Interviewer: A glycine in a target loop stands out at this site, with three antibody side chains resting against it. The target is a carboxypeptidase-like regulatory domain-containing protein from Acrocarpospora, possibly just one domain of it.

Its sequence: MGDQPVDFHLILASSNKLTGVVRDLEGRRVPSAVIVLTDVRGEVVTSGSTDAAGCYSFSGVGSGSYTLAVGAASYCPAAVPVEVNGTGQTRQDVELRPGVRIRGTVRARDGVPLNDARVTLLDTAGNVVGTTTTGADGAYTFADLTGGQYTLIATGYPPVADTVIVDGRDDDRDLWLVHAE

The starting antibody Fv: VH: DVQLQESGPSLVKPSQTLSLTCSVTGDSITNRAWSWIRKFPGNRLEYMGYVSVIDFKLYNPSLKSRISITRDTSKNQYYLDLNSVTTEDTATYYCANTSNGYWGQGTLVTVSA VL: DIVLTQSPATLSVTPGNSVSLSCRASQSINDKLHWYQQKSHESPRLLIKYASTRLSGIPSRFRGRGRGTRFRLSINSVETEDFGMYFCQQSFTFPPTFGGGTKLEIK

In silico complex, binder last:
């Protein structure tokens, strides 16, 4: 009990809202984008998706610092910091960049596509971003990549490595093994 | 929690091979990529190279013919060998996983006759 | 190699004031720019990844922003523990490269 009387009145549920629009680089609205709000501990506070107009809305978001993570098919995931102040409504629009691919064919020395060849993709720090295995046509694909340099490694004897810079465009990169497995 | 510790000689003569060990505790070295980075007098940092979880190595082209990074998973250690050193290789050497911000405390290696 | 140019080289500040440190890349590196603090006789401490994401345990007074070629690290209300060297590092192309640093010192 405080030192002073408290006026009684109805206190409505928090109306702090976090809203926004998800657009691509051309300004087009992105519907059905998945949106996840996490707090400073990394805990999911709420999640949702954009509507047909590319809009999202979260109600009842407490004041604080958050990360807004957004993903949609054919786009690179985005994560943006957002500060929600206790003044009612916060707007955070998100711009998604097109997802880019590295694709190509693993080939033997004679140019024949190789089935069942393993391809590993590393980032600039040497972390494995993905692995895949070629099909009957020797083809491989890595999708939804962010911009930057990657190292492709096709398993063989010896292994073959090549570097690719992903900068907003798909890249085709054939890998040529010395010996077929 | 992951800890990294460099060990090796503090003084190396020109034309010799500088060899350093990084001992890793709190994680298996097979779970991450591991790097060597050095800091020259005058505060210039240089990324030397890494060894990945699949044992693939990538080296800074400025060092390509002189550098080797290897690992021993049974000892949970990885190594730097830098051949044919000169006084310009005098630096503080760090082992690191930069993606997660794990760094050893650094070891000063002086190359001097 | 991508060159990172940090400015100013030295920044003198009275504790309690706010500062902004600059890092400029020689080409676009999207958001793949990271900030380190290094105090005398210590290893580098990663503060911010991907231009704006603070690591766990980094005080909220540190804030990064930028994309493309221009990046800033802001420190609101500098504390005495904040003095030291600050480096930016890019992870867009191999080899990763570092800026020349900004020394933050007491005025």
């Amino acid at each position: 009990m405080g030192d002073q009387p408290v006026d009684f009145h109805l206190i409505l549920a928090s109306s702090n809202k976090l809203t926004g629009v998800v657009r691509d680089l051309e300004g087009r609205r992105v519907p059905s984008a998945v949106i996840v709000l996490t707090d400073v501990r990394g805990e999911v506070v709420t999640s949702g998706s954009t509507d047909a107009a590319g809009c999202y809305s979260f109600s009842g978001v407490g004041s604080g610092s958050y990360t807004l993570a957004v993903g949609a098919a054919s786009y690179c995931p985005a994560a943006v910091p957002v500060e929600v102040n206790g003044t009612g409504q916060t707007r955070q629009d998100v711009e998604l960049r097109p997802g880019v691919r590295i694709r190509g064919t693993v080939r033997a020395r004679d140019g024949v596509p190789l089935n069942d060849a393993r391809v590993t993709l590393l980032d600039t720090a040497g972390n494995v971003v993905g692995t895949t295995t070629t099909g009957a046509d020797g083809a491989y694909t890595f999708a939804d990549l962010t911009g930057g340099q990657y190292t492709l490694i096709a398993t063989g004897y010896p292994p073959v490595a090549d570097t690719v810079i992903v900068d907003g465009r798909d890249d085709d990169r054939d890998l040529w093994l010395v010996h077929a497995e | 929690d992951v800890q990294l510790q460099e060990s090796g000689p503090s003084l190396v003569k020109p034309s010799q091979t500088l060899s350093l060990t990084c001992s890793v505790t709190g994680d298996s070295i097979t779970n991450r990529a591991w790097s060597w980075i050095r800091k020259f007098p005058g505060n210039r940092l240089e990324y030397m190279g890494y060894v990945s979880v699949i044992d693939f190595k990538l080296y800074n082209p400025s060092l390509k013919s002189r550098i080797s990074i290897t690992r021993d998973t049974s000892k949970n250690q990885y190594y730097l060998d830098l051949n044919s050193v000169t006084t310009e290789d005098t630096a503080t050497y760090y082992c690191a996983n930069t993606s997660n911000g794990y760094w050893g405390q650094g070891t000063l290696v002086t190359v001097s006759a | 190699d991508i060159v990172l140019t940090q400015s100013p080289a030295t920044l003198s500040v009275t504790p309690g004031n706010s500062v902004s440190l600059s890092c400029r890349a020689s080409q676009s590196i999207n958001d793949k720019l990271h900030w380190y603090q290094q105090k005398s006789h210590e290893s580098p401490r990663l503060l911010i990844k991907y231009a704006s994401t603070r690591l766990s345990g980094i005080p909220s007074r540190f804030r990064g922003r930028g994309r493309g070629t221009r990046f800033r690290l802001s420190i609101n209300s500098v504390e005495t523990e904040d003095f030291g060297m600050y480096f930016c590092q890019q992870s867009f192309t191999f080899p990763p490269t570092f800026g020349g640093g900004t020394k933050l010192e007491i005025k």

How do they meet?

Designer: Every structure and outcome here is a computed prediction, not a measurement. Numbering is sequential along each chain, and residues without a VH or VL label are the target's. That glycine is Gly126, flanked by VH Ala33, VH Tyr50 and VH Ser52. VH Phe56 covers a strand patch of Leu122, Thr151, Ile153 and Ala161, while the backbone of VL CDR3 hydrogen-bonds to Thr124 and Gln149.

Interviewer: The first round swaps VH Tyr50 to Phe, VH Phe56 to Tyr and VL Arg54 to Phe. What happens?

Designer: Predicted affinity is higher, so this becomes the parent for further swaps. VL Arg54 has no steady partner, whereas Phe meets Tyr66, plausibly a favorable aromatic pairing. VH Phe50 adds Leu122 and Thr124 to that position's contacts, and VH Tyr56 covers the same patch as before. No swap can take sole credit.

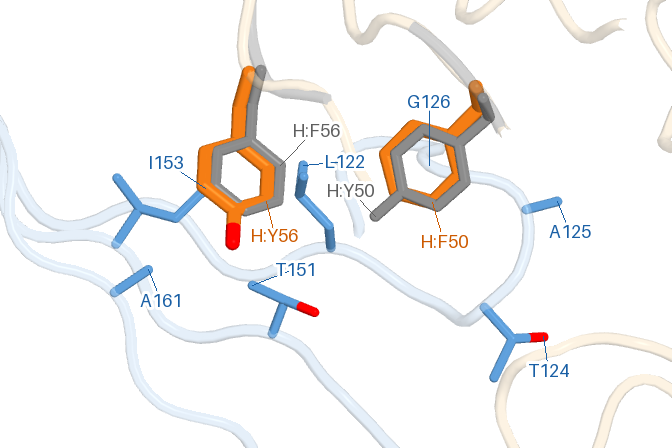
VH Tyr50 to Phe and VH Phe56 to Tyr, with old side chains gray, new ones orange, and target residues including Leu122, Gly126 and Ile153 blue. These views use one predicted model apiece and draw its polar contacts as dashes; the discussion ignores those that don't recur across predictions.

Interviewer: What about VH Tyr56 to Phe, VL Asn30 to Ser and VL Ser91 to Ala?

Designer: Predicted binding is essentially unchanged, and the parent stays. Either ring at VH 56 covers the strand patch, and VL Asn30 has only a faint touch on Gly147 to lose. VL 91 bonds to Thr124 through its backbone, which Ala supplies too.

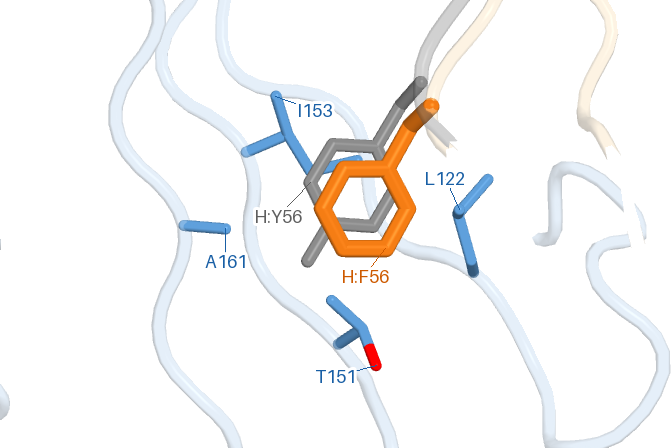
VH Tyr56 to Phe beside Leu122, Thr151, Ile153 and Ala161.

Interviewer: And VH Phe50 to Val with VL Phe92 to Asn?

Designer: That pair is predicted to bind more tightly and is carried forward. VH Val50 retains only Ala125, while VL Asn92 gives up packing against Gly147 and Gly148 but keeps the backbone bond to Gln149. VH Ser52 now meets Gly126, and VL Asn30 meets Gly147. Smaller residues may let their neighbors settle, though the contacts don't clearly explain the gain.

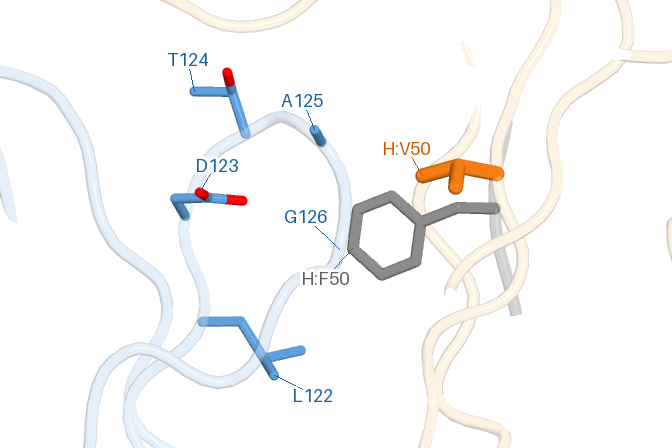
VH Phe50 to Val beside Leu122 through Gly126.

Interviewer: How does VH Val50 to Tyr fare with VL Ser56 to Thr?

Designer: It ranks lower. Tyr spreads from Ala125 onto Leu122, Thr124 and Gly126, but VH Ser52 loses Leu122. VL Thr56 trades a backbone bond with Val40 for a bond to the Arg41 backbone. Broader contact evidently doesn't guarantee a better prediction.

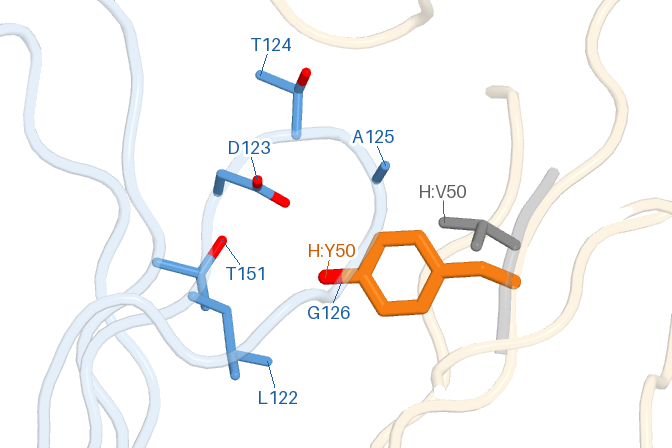
VH Val50 to Tyr near Leu122, Thr124, Ala125 and Gly126.

Interviewer: Suppose VH Val50 to Tyr comes with VL Asn30 to Leu.

Designer: Predicted binding is reduced. Leu still lies against Gly147, but its hydrocarbon side chain cannot make Asn's hydrogen bond to that backbone. Tyr picks up Gly126, while VH Ser52 loses both Gly126 and Leu122.

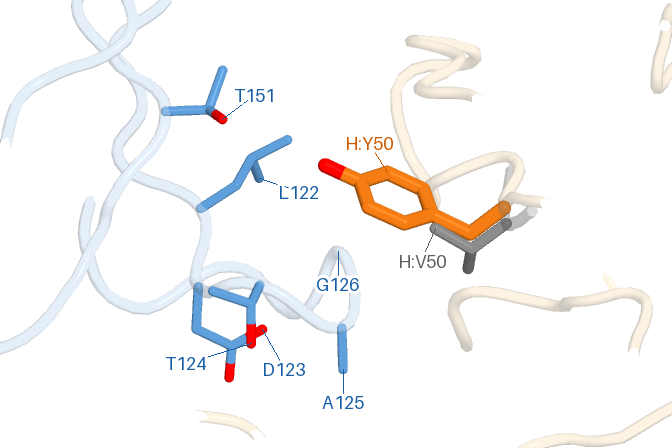
VH Val50 to Tyr with Ala125, Gly126 and their neighbors.

Interviewer: And together, VH Val50 to Tyr, VL Asn30 to Leu and VL Ser56 to Thr?

Designer: Predicted affinity is again lower than the parent's. VL Thr56 bonds to the backbones of Val40, Arg41 and Gly42, yet the VL 30 hydrogen bond and VH Ser52 packing disappear as before. These three rounds share VH Tyr50, but none tests it alone.

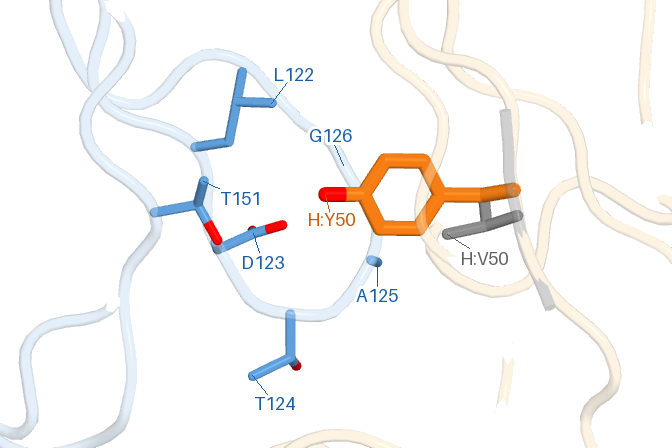
VH Val50 to Tyr alongside Leu122 through Gly126 and Thr151.

Interviewer: What comes of VH Ala33 to Gln and VL Ser52 to Val?

Designer: The design ranks far lower, and no reliable bound arrangement emerges. In the parent, VH Ala33 sits against Gly126 and VL Ser52 against Pro81. Larger side chains may crowd those spots, but that is inferred from the parent alone.

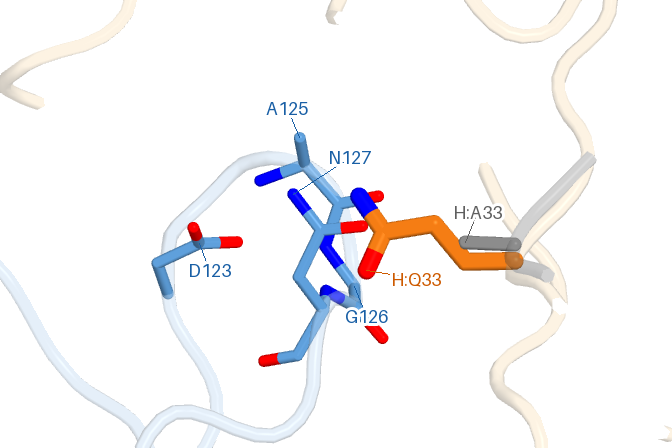
VH Ala33 to Gln, laid onto the parent's pose, near Asp123, Ala125, Gly126 and Asn127.

Interviewer: How about VH Leu58 to Val and VL Asn30 to Tyr?

Designer: This variant is predicted to bind more weakly. The shorter Val loses Leu's glancing contacts with Asp123, Thr124 and Thr151. VL Tyr30, like Leu there, touches Gly147 without the hydrogen bond, suggesting that bulk is a poor substitute for it in this parent.

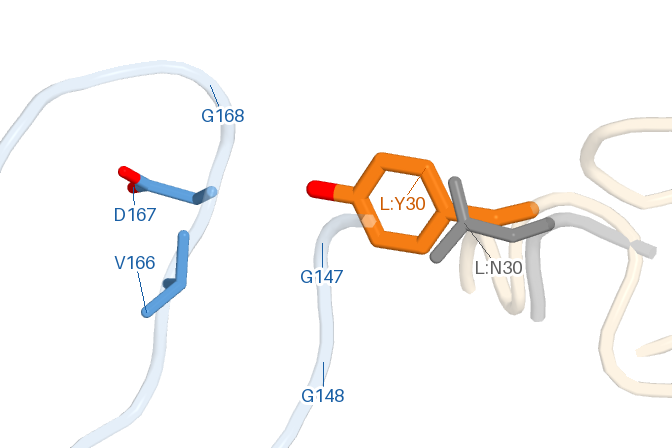
VL Asn30 to Tyr near Gly147, Gly148 and Val166 through Gly168.

Interviewer: What do VH Val50 to Ala and VH Leu58 to Ile do?

Designer: They reduce predicted binding. Ala only grazes Ala125, and Ile merely brushes Leu122 and the adjoining loop. Trimming VH 50 this far may remove useful packing, although Ile could share the blame.

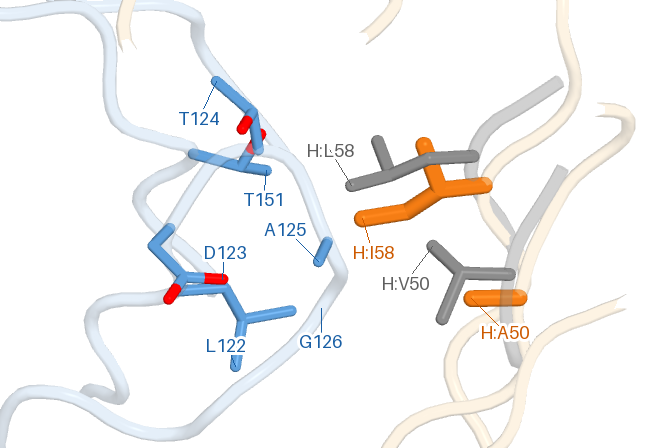
VH Leu58 to Ile and VH Val50 to Ala beside Leu122 through Gly126.

Interviewer: Take VH Val50 to Tyr, VH Val53 to Ser and VL Thr93 to Tyr. Where does that land?

Designer: It ranks higher and becomes the parent. VL Thr93 only skims Thr124 and Gln149, whereas Tyr reaches the hydrophobic side chain of Ile165. VH Tyr50 covers Leu122, Ala125 and Gly126, and VH 53 stays marginal. VH Ser52 and VL Asn30 lose packing. Given VH Tyr50's earlier showings, the Ile165 contact is a likely contributor, though it isn't isolated.

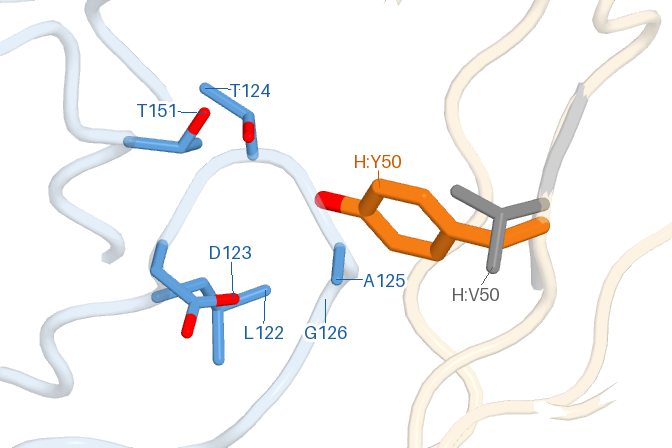
VH Val50 to Tyr near Leu122, Ala125 and Gly126.

Interviewer: What follows from VH Leu58 to Arg and VL Thr53 to Glu?

Designer: Predicted affinity is about level, so neither is kept. Arg turns a faint touch on Thr151 into a hydrogen bond, while Glu loses Thr's slight contact with Ala79. The new bond may do little more than replace one with water.

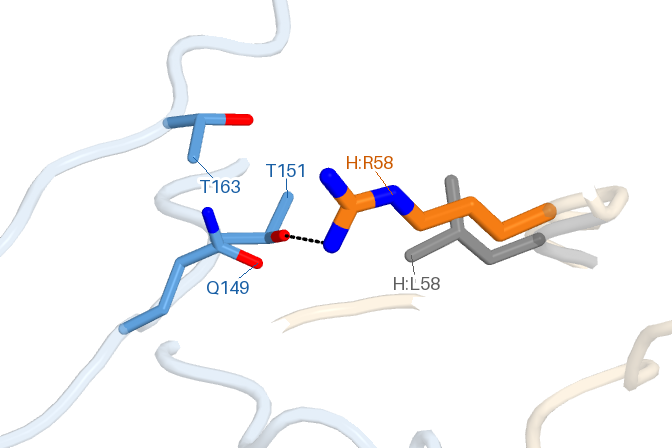
VH Leu58 to Arg beside Gln149, Thr151 and Thr163.

Interviewer: And VH Tyr50 to Trp, VH Thr98 to Ile and VL Phe54 to His?

Designer: That combination ranks lower. Trp adds packing on Thr124 and a bond to its backbone, but VH Tyr56 loses Thr151. VH 98 hardly reaches Ala125 either way. The smaller, more polar His lets go of Tyr66 and Pro81, which may outweigh anything Trp brings.

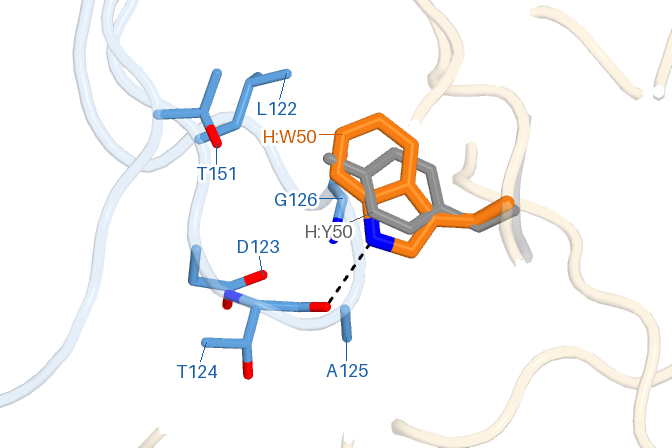
VH Tyr50 to Trp near Leu122, Thr124, Gly126 and Thr151.

Interviewer: What about VH Ile54 to Leu, VH Tyr56 to Gln and VL Phe54 to Leu?

Designer: Predicted affinity is far lower, and the antibody cannot be placed with confidence. The parent has VH Ile54 on Thr120, VH Tyr56 on the strand patch and VL Phe54 on Tyr66 and Pro81. Removing both rings plausibly strips two largely hydrophobic surfaces of their cover.

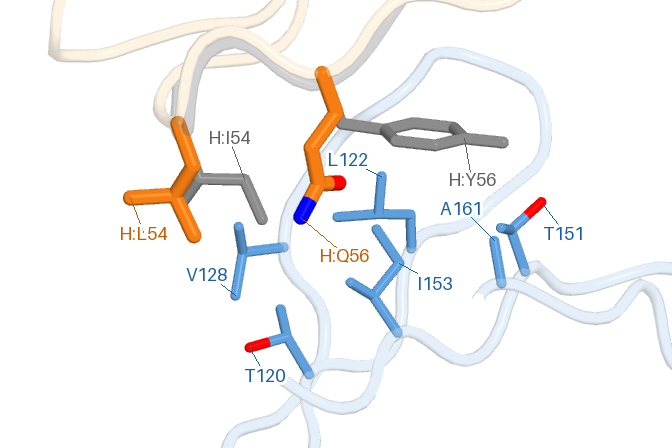
VH Tyr56 to Gln and VH Ile54 to Leu, laid onto the parent's pose, near Thr120, Leu122 and Ile153.

Interviewer: How do VL Asn30 to Leu, VL Phe54 to Arg and VL Tyr93 to Lys fare?

Designer: The result is predicted to bind more weakly. Leu gains packing on Gly147, but Arg leaves Tyr66 and Pro81, and Lys misses Ile165. The salt bridge from VL Arg63 to Glu83 also goes. Flexible, charged side chains seem poor replacements for these rings.

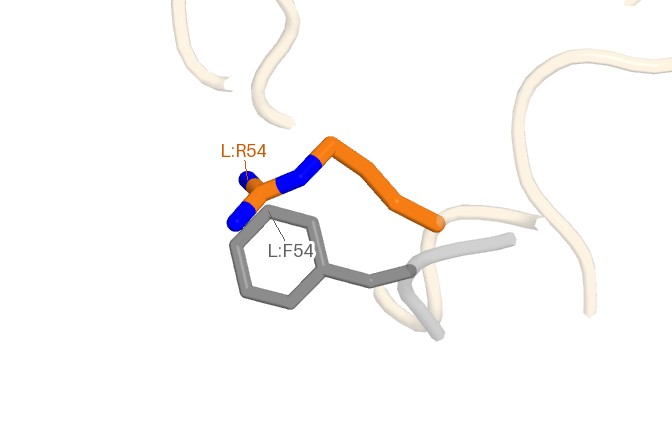
VL Phe54 to Arg, with the old binder laid onto the new pose and no target residue close enough to draw.

Interviewer: And VH Gly101 to Thr, VL Phe54 to Arg and VL Tyr93 to Thr?

Designer: Predicted binding is sharply reduced. Both rings' contacts and the Glu83 salt bridge vanish again, and VL Ser52 leaves Pro81. Asn127 bonds to VH Thr98 instead of VH Ser99. VH 101 has no steady target contact before or after, so any effect is probably indirect, perhaps through loop shape.

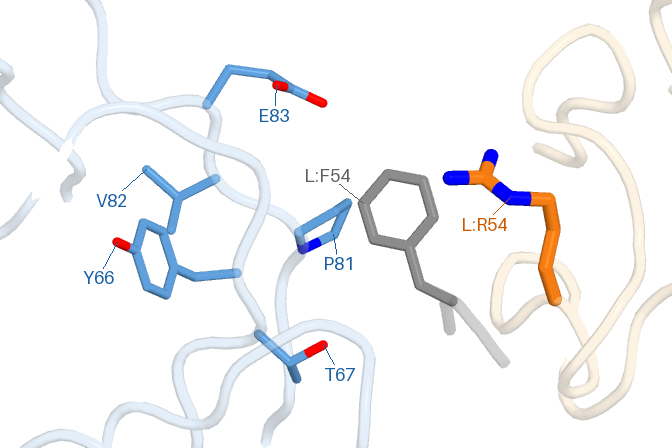
VL Phe54 to Arg near Tyr66, Pro81 and Glu83.

Interviewer: What happens with VH Tyr50 to Met, VH Ile54 to Met and VL Ser91 to Tyr?

Designer: It ranks far lower. The antibody shifts, and none of these positions holds the target: VH 50 leaves the Gly126 loop, VH 54 leaves Thr120 and VL 91 loses its Thr124 bond. VL Lys32 also loses its bonds to Thr146 and Gly147. Since Ala appears tolerated at VL 91, Tyr may be too bulky, though either Met could contribute.

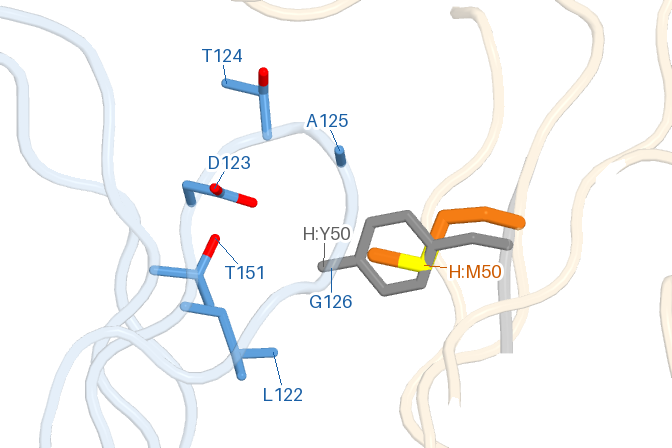
VH Tyr50 to Met with Leu122 through Gly126 and Thr151.

Interviewer: Which design is best overall?

Designer: The parent from round ten, which ranks far higher than the start, with a moderately confident predicted interface. Its net swaps are VH Val53 to Ser, VH Phe56 to Tyr, VL Arg54 to Phe, VL Phe92 to Asn and VL Thr93 to Tyr.

Its sequence: VH: DVQLQESGPSLVKPSQTLSLTCSVTGDSITNRAWSWIRKFPGNRLEYMGYVSSIDYKLYNPSLKSRISITRDTSKNQYYLDLNSVTTEDTATYYCANTSNGYWGQGTLVTVSA VL: DIVLTQSPATLSVTPGNSVSLSCRASQSINDKLHWYQQKSHESPRLLIKYASTFLSGIPSRFRGRGRGTRFRLSINSVETEDFGMYFCQQSNYFPPTFGGGTKLEIK

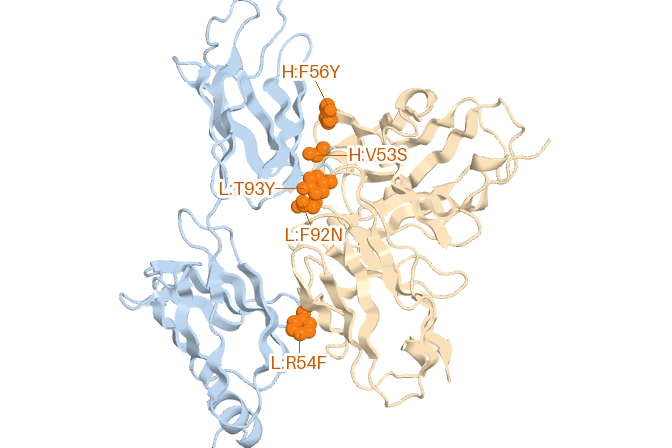
The whole final complex, target pale blue and binder pale orange, with side chains that differ from the start as orange spheres.

Interviewer: So what does this target want from a binder?

Designer: The predictions favor aromatic rings on three patches: Tyr or Phe at VH 56 over Leu122 and Ile153, Phe at VL 54 against Tyr66 and Pro81, and Tyr at VL 93 on Ile165. Around the Gly126 loop they favor small residues at VH 33 and VL 91, with Val or Tyr at VH 50 depending on the accompanying swaps, and VH Ile54 nearby on Thr120.

The favored design also keeps hydrogen bonds from VH Ser99 to Asn127, VL Lys32 to Thr146 and Gly147, and the VL CDR3 backbone to Thr124 and Gln149, plus VL Arg63's salt bridge with Glu83. Because the swaps come in groups, each preference is an inference, but the predictions argue against bulk at VH 33 or VL 91, Leu or Tyr at VL 30, and trading the three rings for smaller or charged side chains.